Target, a bacterial NADH:ubiquinone oxidoreductase intermediate-associated protein 30 domain-containing protein: MGTPARGSTSMTRQHHPLHHDPTEANAHWRSADDRVMGGVSVGEIKPQIIENTACTCLSGRVSLDNRGGFIQMKWPFESPFDASAYTGVFLDAWGNEETYNVHLRTHQLWLPWQSFRHSFNTNPAWQRFYLPFDEFTPHKTQAKLNLSRLKTLAIVAIGRAFTAEVCIKQLGFYTD

Starting nanobody, numbered sequentially along the chain: EVQLVESGGGLVQAGGSLRLSCVASGISIELNTMAWYRQPPGNERDWVATIGGGRTLYADSVKGRFTVSRDNAKNTLYLQMNSLEPEDTATYYCWDFDWAIWGQGTLVTVSS

Modelled complex:
Amino acid sequence: MGTPARGSTSMTRQHHPLHHDPTEANAHWRSADDRVMGGVSVGEIKPQIIENTACTCLSGRVSLDNRGGFIQMKWPFESPFDASAYTGVFLDAWGNEETYNVHLRTHQLWLPWQSFRHSFNTNPAWQRFYLPFDEFTPHKTQAKLNLSRLKTLAIVAIGRAFTAEVCIKQLGFYTD
Amino acid sequence: EVQLVESGGGLVQAGGSLRLSCVASGISIELNTMAWYRQPPGNERDWVATIGGGRTLYADSVKGRFTVSRDNAKNTLYLQMNSLEPEDTATYYCWDFDWAIWGQGTLVTVSS
């Protein structure tokens, strides 16, 4: 008659979002682009409703001219954030089928172009991404990622000329 | 309510010195990458100096004349400007790279 029930127990993935609602998130995200180093890329962030879901979107034009090549939206932490108990970053993203990056900066990094990076590929449908910390790679630094003192997390369109459109409805950390 | 407020600008004769201050509120600047920029009249903002992690970096045009520093107890960024020249005339801005926020600027005018 019935199939025996499964008797196994396993660890389940737990999510720790950085924000409670879209209004708080929109107020916290900060826009930056390569004009701060003489580039000509232009980015902006704005709240939007996509597929009946409130979110914050980064849009604009990435140009490599004048040694530039990025636009970003940044999530600064009010004080150094200890992420050492988590497995990685999770985010819910919608986008224009381009490749974007999550950049992490720590107190070990002092130059604007240094980061620890992980890419993700968007679709014009909401998708959750899990980016384990041990898959982040250093850029322009010999430092190892120190999770105990994060300064910022950023969503970055970088490294080639293209039109960026990426939206985030939720962002945080996860544990396995 | 994160704010950066510059002060210390003014009129100075060529060869003179000024020290600019940038007081931060709503954030601690101790571990951030901080920078000074300047905007000459009718021109775009130009990078001047960066400080972070105990290191400093300067634009070639100011190297040897300007010094960036900070006092973490006062949450204040400084720019010491020596041997000023008329081409140093600009509005000087404080920038917090990690928060992506500008101050409102302070005008420095260097007379010949």
């Amino acid at each position: 008659m019935g199939t025996p029930a499964r008797g196994s127990t396993s660890m389940t993935r737990q999510h720790h979002p950085l924000h409670h609602d879209p209004t708080e998130a929109n107020a916290h995200w900060r826009s930056a682009d390569d004009r701060v180093m003489g580039g000509v890329s232009v980015g902006e962030i704005k709240p939007q409703i996509i597929e009946n879901t409130a979110c914050t979107c980064l849009s604009g034009r990435v140009s490599l001219d004048n040694r530039g090549g990025f636009i970003q939206m940044k999530w600064p932490f009010e004080s150094p954030f200890d992420a050492s108990a988590y497995t990685g970053v999770f985010l819910d993203a919608w986008g224009n089928e381009e490749t974007y990056n999550v950049h992490l900066r720590t107190h070990q990094l002092w130059l604007p172009w240094q980061s620890f990076r992980h890419s993700f590929n968007t679709n014009p449908a909401w998708q959750r991404f899990y980016l384990p910390f041990d898959e982040f790679t250093p850029h322009k630094t010999q430092a190892k990622l120190n999770l105990s003192r994060l300064k910022t997390l950023a969503i970055v369109a970088i490294g080639r000329a293209f039109t960026a459109e990426v939206c985030i409805k939720q962002l945080g950390f996860y544990t396995d | 309510e994160v704010q950066l407020v510059e002060s210390g600008g003014g009129l100075v004769q060529a060869g003179g010195s000024l020290r600019l201050s940038c007081v931060a509120s709503g954030i601690s600047i101790e571990l951030n990458t901080m920078a000074w920029y300047r905007q000459p009249p009718g021109n775009e903002r130009d990078w001047v100096a960066t400080i972070g992690g105990g290191r400093t970096l300067y634009a070639d045009s100011v190297k040897g004349r300007f010094t960036v520093s900070r006092d973490n107890a006062k949450n204040t960024l400084y720019l010491q400007m020596n041997s000023l020249e008329p081409e140093d005339t600009a509005t000087y801005y404080c920038w917090d790279f990690d928060w992506a926020i500008w101050g409102q600027g302070t005008l420095v005018t260097v007379s010949s």

All structures and binding outcomes described here were computed, not measured.

## Round 1: Thr50 and Gly52

With aspartate in place of Thr50 and asparagine in place of Gly52 in the nanobody's CDR2, predicted binding was essentially unchanged. Both original residues had only grazed target Trp110. Asn52 packed against that ring, while Asp50 found no lasting partner. The starting design remained the baseline.

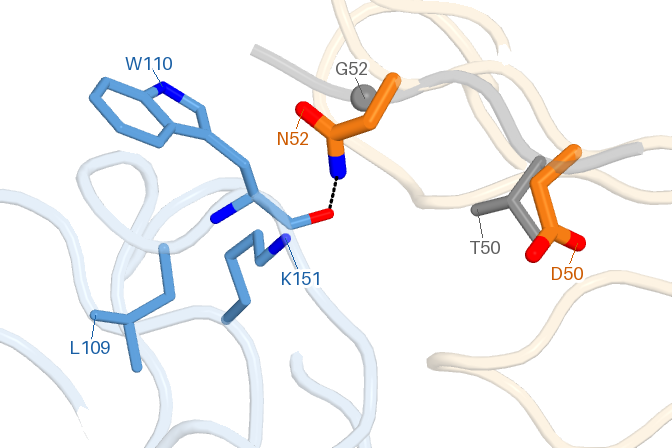
Aspartate in place of Thr50 and asparagine in place of Gly52 (old gray, new orange), with target Leu109, Trp110 and Lys151 in blue. Dashes in these pictures mark polar contacts in a single prediction; the text counts only contacts that most of the models share.

## Round 2: Asn32 and Phe97

Aspartate in place of Asn32 (CDR1) and leucine in place of Phe97 (CDR3) were together predicted to stabilize the complex. Phe97 had rested on target Arg105 and Pro112; the smaller leucine kept the Pro112 contact, and its backbone hydrogen-bonded to target Lys74. Position 32 lost its faint contact with target Lys151, while binder Trp99 reached target His28. Both replacements entered the baseline, their separate effects unresolved.

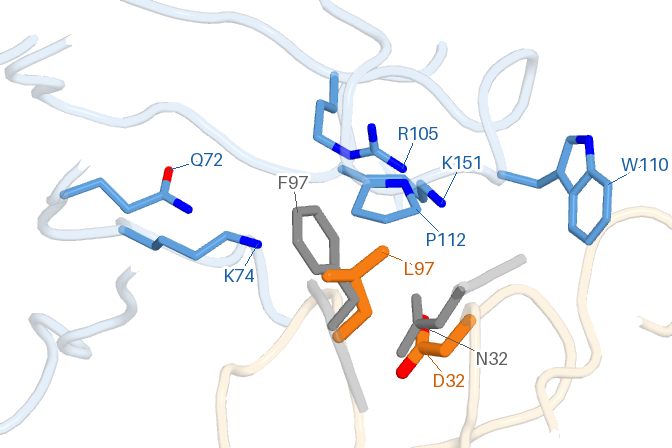
Aspartate in place of Asn32 and leucine in place of Phe97, with target Lys74, Arg105, Pro112 and Lys151.

## Round 3: Leu31 and Thr33

The modelled interface deteriorated sharply with arginine in place of Leu31 and valine in place of Thr33, both in CDR1. Position 31 moved from target Pro80 to Trp110. Valine, lacking threonine's hydroxyl, lost the hydrogen bond to the Trp110 backbone and lay against target Leu111 and Pro112. The nanobody shifted, taking its Arg55 and Leu57 off Trp110. Either replacement could have been responsible, and neither was kept.

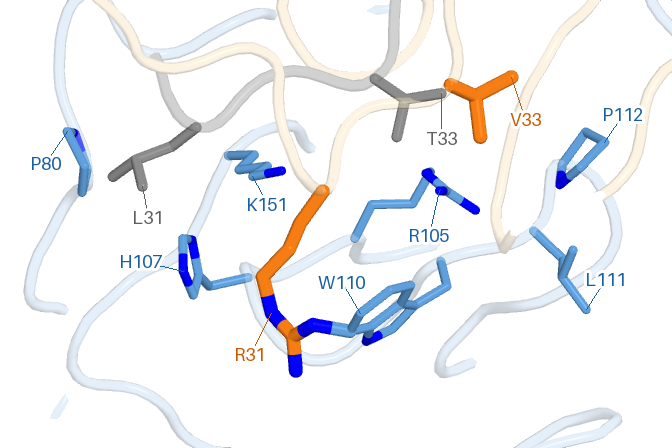
Arginine in place of Leu31 and valine in place of Thr33, with target Pro80, Trp110 and Pro112.

## Round 4: Ala100

Leucine in place of Ala100 in CDR3 was predicted to be severely damaging and was discarded. Alanine had lightly brushed target Arg30, Ser31, Ala32 and Lys74; with leucine, the nanobody could not be placed reliably. There was probably too little room beside these target strands for the larger side chain.

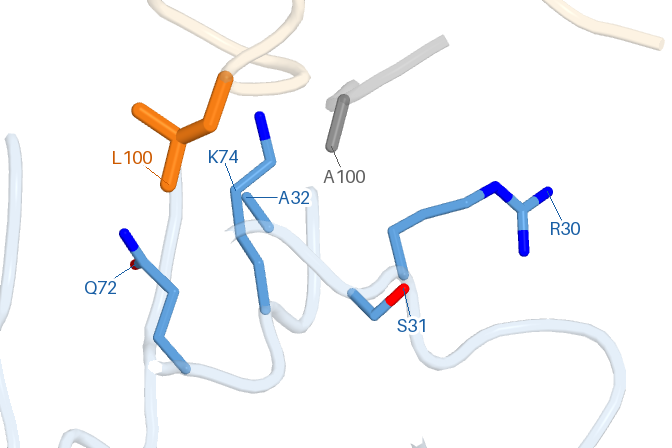
Leucine in place of Ala100, with target Arg30, Ser31, Ala32 and Lys74.

## Round 5: Thr33

With asparagine in place of Thr33, the nanobody was predicted to bind far more weakly. Like threonine, asparagine packed against target Trp110 and hydrogen-bonded to its backbone, so the contacts did not explain the loss. The baseline kept threonine.

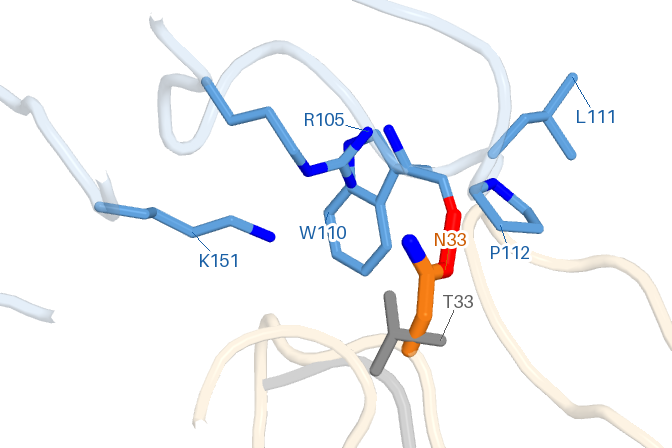
Asparagine in place of Thr33, with target Arg105 and Trp110.

## Round 6: Gly52 and Asp98

Tyrosine in place of Gly52 (CDR2) and asparagine in place of Asp98 (CDR3) were predicted to destabilize the complex greatly. Neutral Asn98 gave up aspartate's salt bridge to target Lys151 and hydrogen-bonded to the backbone of target Leu109. Where glycine had skimmed target Trp110, the bulky tyrosine lay against target Leu111, Pro112 and Trp113. The nanobody moved, and its Thr33, Arg55 and Leu57 stopped packing against Trp110. Lost charge, added bulk or both may have displaced it, and the pair was dropped.

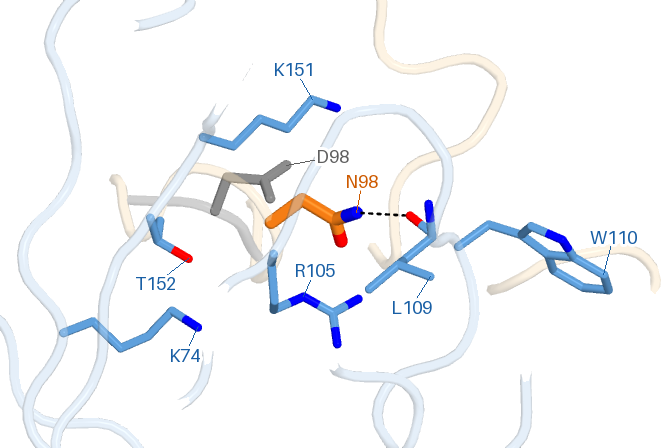
Asparagine in place of Asp98, with target Arg105, Leu109 and Lys151.

## Round 7: Gly52 and Leu97

Predicted binding was greatly reduced by leucine in place of Gly52 together with arginine in place of Leu97. Gly52 had sat at the edge of target Trp110, and Leu97 had engaged target Lys74 and Pro112, but the variant gave no dependable binding arrangement. Crowding at position 52 or a positive charge near target Lys74 and Arg105 were plausible causes. The baseline stood.

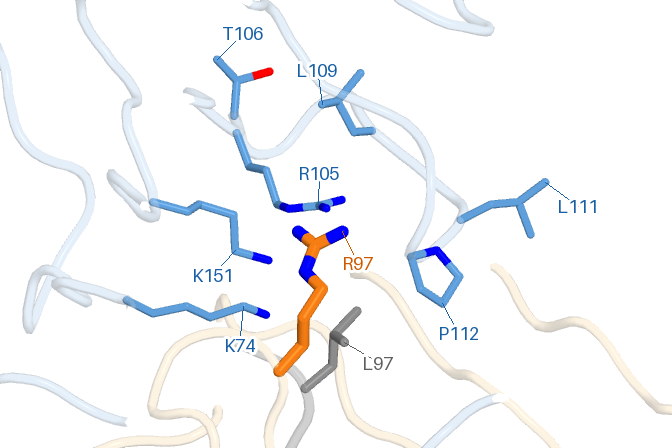
Arginine in place of Leu97, with target Lys74, Arg105 and Pro112.

## Round 8: Asp32 and Asp98

Asparagine in place of Asp32, restoring the starting residue, and glutamate in place of Asp98 were predicted to be advantageous. Asp98 had formed a salt bridge with target Lys151. Glutamate, a methylene longer, kept it, added another to target Arg105 and hydrogen-bonded to target Thr152. Asn32 only brushed Lys151, while binder Leu97 traded its bond to target Lys74 for packing against Arg105. The gain could have reflected longer reach at 98 or removal of the charge at 32. Both replacements were carried forward.

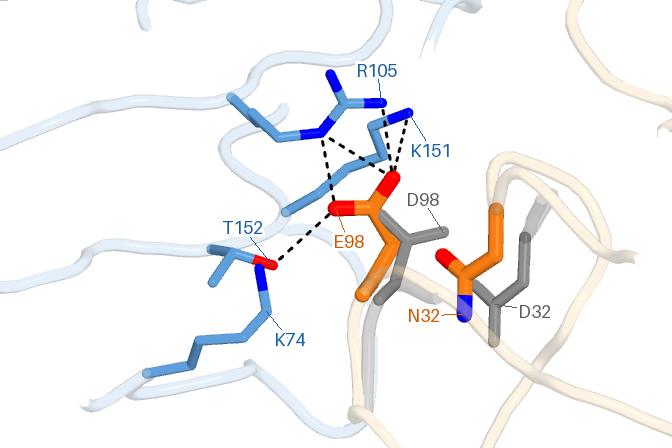
Asparagine in place of Asp32 and glutamate in place of Asp98, with target Arg105, Lys151 and Thr152.

## Round 9: Leu31 and Gly53

Glutamine in place of Leu31 (CDR1) and tyrosine in place of Gly53 (CDR2) were predicted to be highly damaging. Leu31 had packed against target Pro80 and Arg149, its backbone bonded to target Lys151. Glutamine instead touched target His107 and hydrogen-bonded to Arg149. Tyr53, like glycine, made only marginal contact around target Trp110. Lost nonpolar packing at 31 or lost glycine flexibility at 53 may have contributed. Neither replacement was retained.

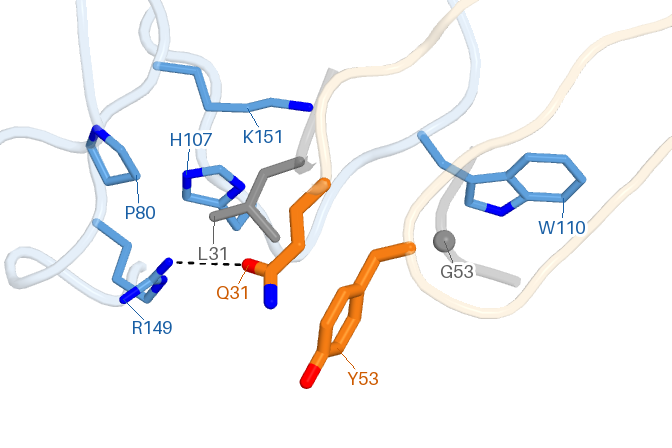
Glutamine in place of Leu31 and tyrosine in place of Gly53, with target Pro80, His107, Trp110 and Arg149.

## Round 10: Leu31

With isoleucine in place of Leu31, the nanobody was predicted to bind more tightly. Isoleucine preserved leucine's contacts and added packing against target His107 and Lys151. Nearby, binder Ile27 met target Glu78 and binder Glu30 formed a salt bridge with target Arg149, although binder Glu98 lost its backbone bond to target Thr152. Branching closer to the backbone apparently fitted this patch better while keeping the position nonpolar. Ile31 joined the baseline.

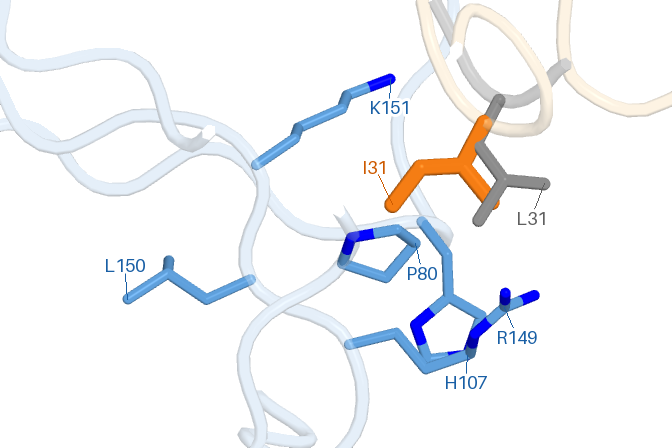
Isoleucine in place of Leu31, with target Pro80, His107, Arg149 and Lys151.

## Round 11: Arg55 and Leu57

Lysine in place of Arg55 and glutamine in place of Leu57, both in CDR2, were predicted to be tolerated, without clear gain. Each lay against target Trp110 as its predecessor had, suggesting that the ring accepted various side chains with aliphatic stretches. Binder Thr33 lost a hydrogen bond to target Arg105. The baseline was retained.

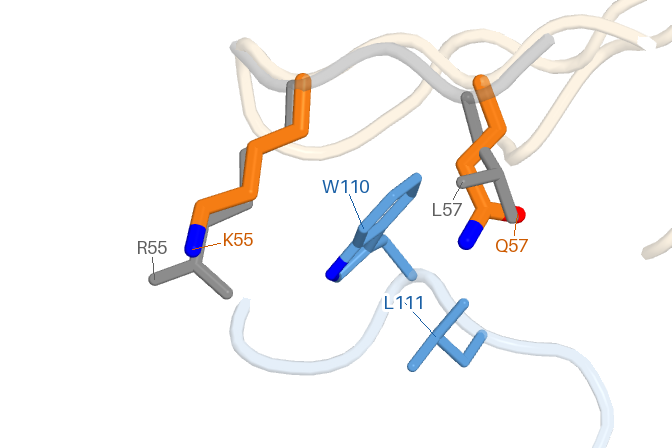
Lysine in place of Arg55 and glutamine in place of Leu57, with target Trp110 and Leu111.

## Round 12: Glu30 and Gly52

The modelled interface deteriorated with arginine in place of Glu30 (CDR1) and aspartate in place of Gly52 (CDR2). Arg30 lost the salt bridge to target Arg149 and found no stable partner, and binder Ile27 and Ser28 released target Glu78. Asp52 gained packing against target Trp110 and a salt bridge to target Lys151. Loosening of CDR1 may have outweighed those gains, although neither replacement was tested alone. Both were discarded.

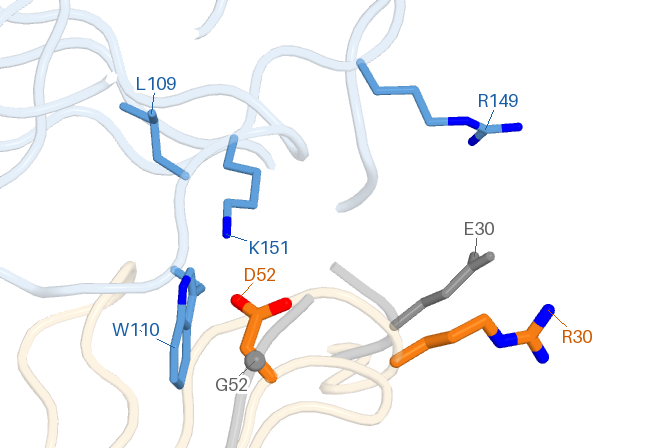
Arginine in place of Glu30 and aspartate in place of Gly52, with target Trp110, Arg149 and Lys151.

## Round 13: Glu98

Aspartate in place of Glu98 left predicted binding about the same. The shorter acid lost the hydrogen bond to target Thr152 but kept the salt bridges to target Arg105 and Lys151. In this background, charge seemed to matter more than length, which cautioned against crediting glutamate alone for round 8. Glu98 stayed.

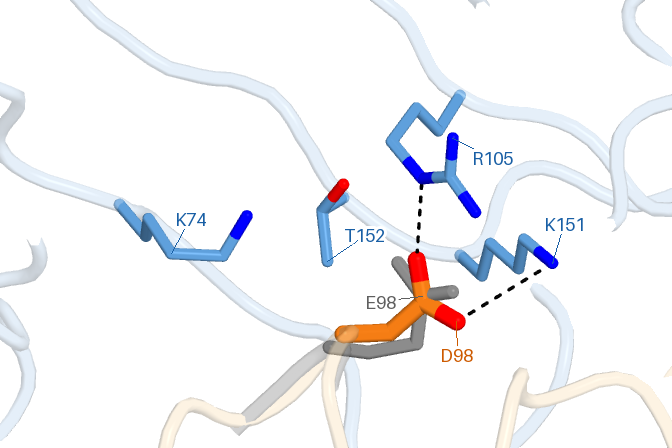
Aspartate in place of Glu98, with target Arg105, Lys151 and Thr152.

## Round 14: Arg55

Glutamate in place of Arg55 was predicted to be tolerated, with little effect either way. Packing against target Trp110 survived the charge reversal, so it probably relied on the side chain's methylene groups. The baseline kept arginine.

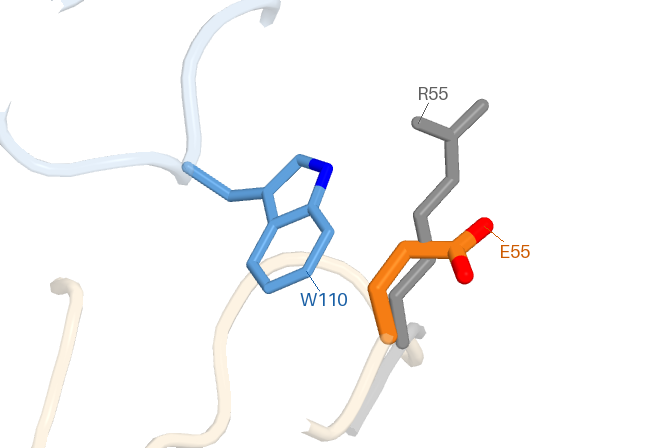
Glutamate in place of Arg55, with target Trp110.

## Round 15: Thr33

Alanine in place of Thr33 reduced predicted binding and was not adopted. Alanine still touched target Trp110 but could not hydrogen-bond to its backbone or to target Arg105. Threonine's hydroxyl probably contributed, although round 5 had indicated that another polar group need not suffice.

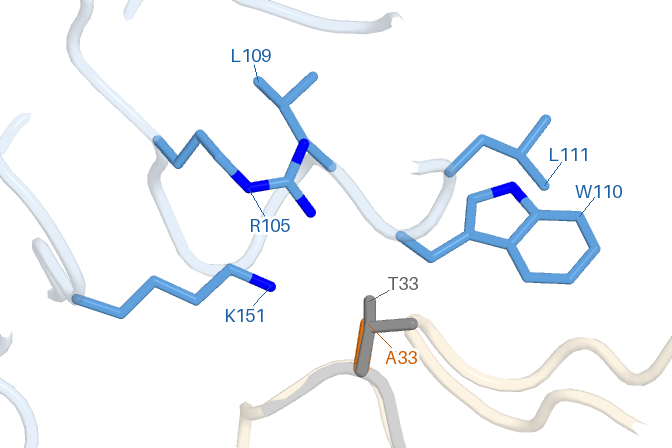
Alanine in place of Thr33, with target Arg105 and Trp110.

## Round 16: Thr33

Glutamine in place of Thr33 was predicted to destabilize the complex. The longer side chain kept the hydrogen bond to target Arg105 but left target Trp110, bonding to the backbone of neighbouring Leu111 and packing against Leu111 and Pro112. The site appeared to favor threonine's compact shape together with its hydroxyl, and Thr33 remained.

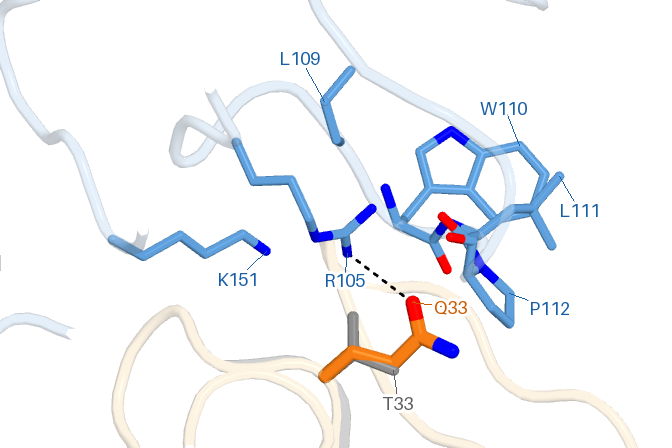
Glutamine in place of Thr33, with target Arg105, Trp110, Leu111 and Pro112.

## Final design and target preferences

Best design overall: EVQLVESGGGLVQAGGSLRLSCVASGISIEINTMAWYRQPPGNERDWVATIGGGRTLYADSVKGRFTVSRDNAKNTLYLQMNSLEPEDTATYYCWDLEWAIWGQGTLVTVSS

This nanobody carried isoleucine in place of Leu31, leucine in place of Phe97 and glutamate in place of Asp98. It was predicted to bind far more tightly than the starting design, with a confidently modelled interface.

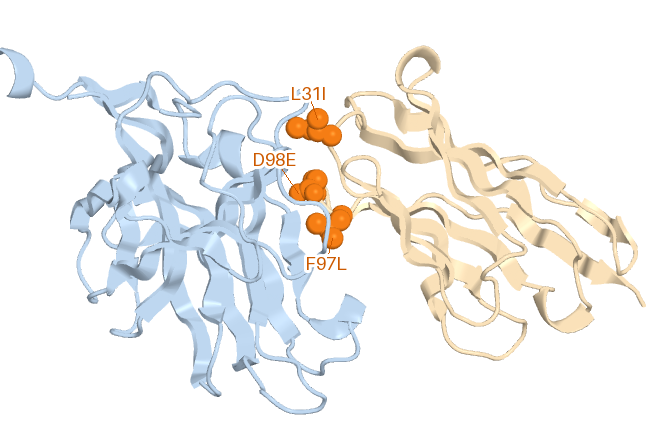
The final complex, with the target pale blue, the nanobody pale orange and its Ile31, Leu97 and Glu98 side chains as orange spheres.

In CDR1, the predictions favored isoleucine at 31 against target Pro80, His107, Arg149 and Lys151, threonine at 33 linking target Arg105 and Trp110, and probably an acid at 30 facing Arg149. In CDR3, they favored either acid at 98 for Arg105 and Lys151, and leucine at 97 against target Arg105 and Pro112, though that leucine was never tested alone. Binder Trp95 covered target Val36, and binder Trp99 lay against target His28, Arg30 and Pro76 through Glu78; neither was varied. CDR2 positions 55 and 57 accepted the alternatives tried, all of which stayed on target Trp110.

The predictions argued against replacing binder Thr33 or adding bulk at Ala100. Less certainly, since the evidence came from paired replacements, they disfavored polar residues at 31, arginine at 30 or 97, a neutral residue at 98, and large side chains at 52 or 53.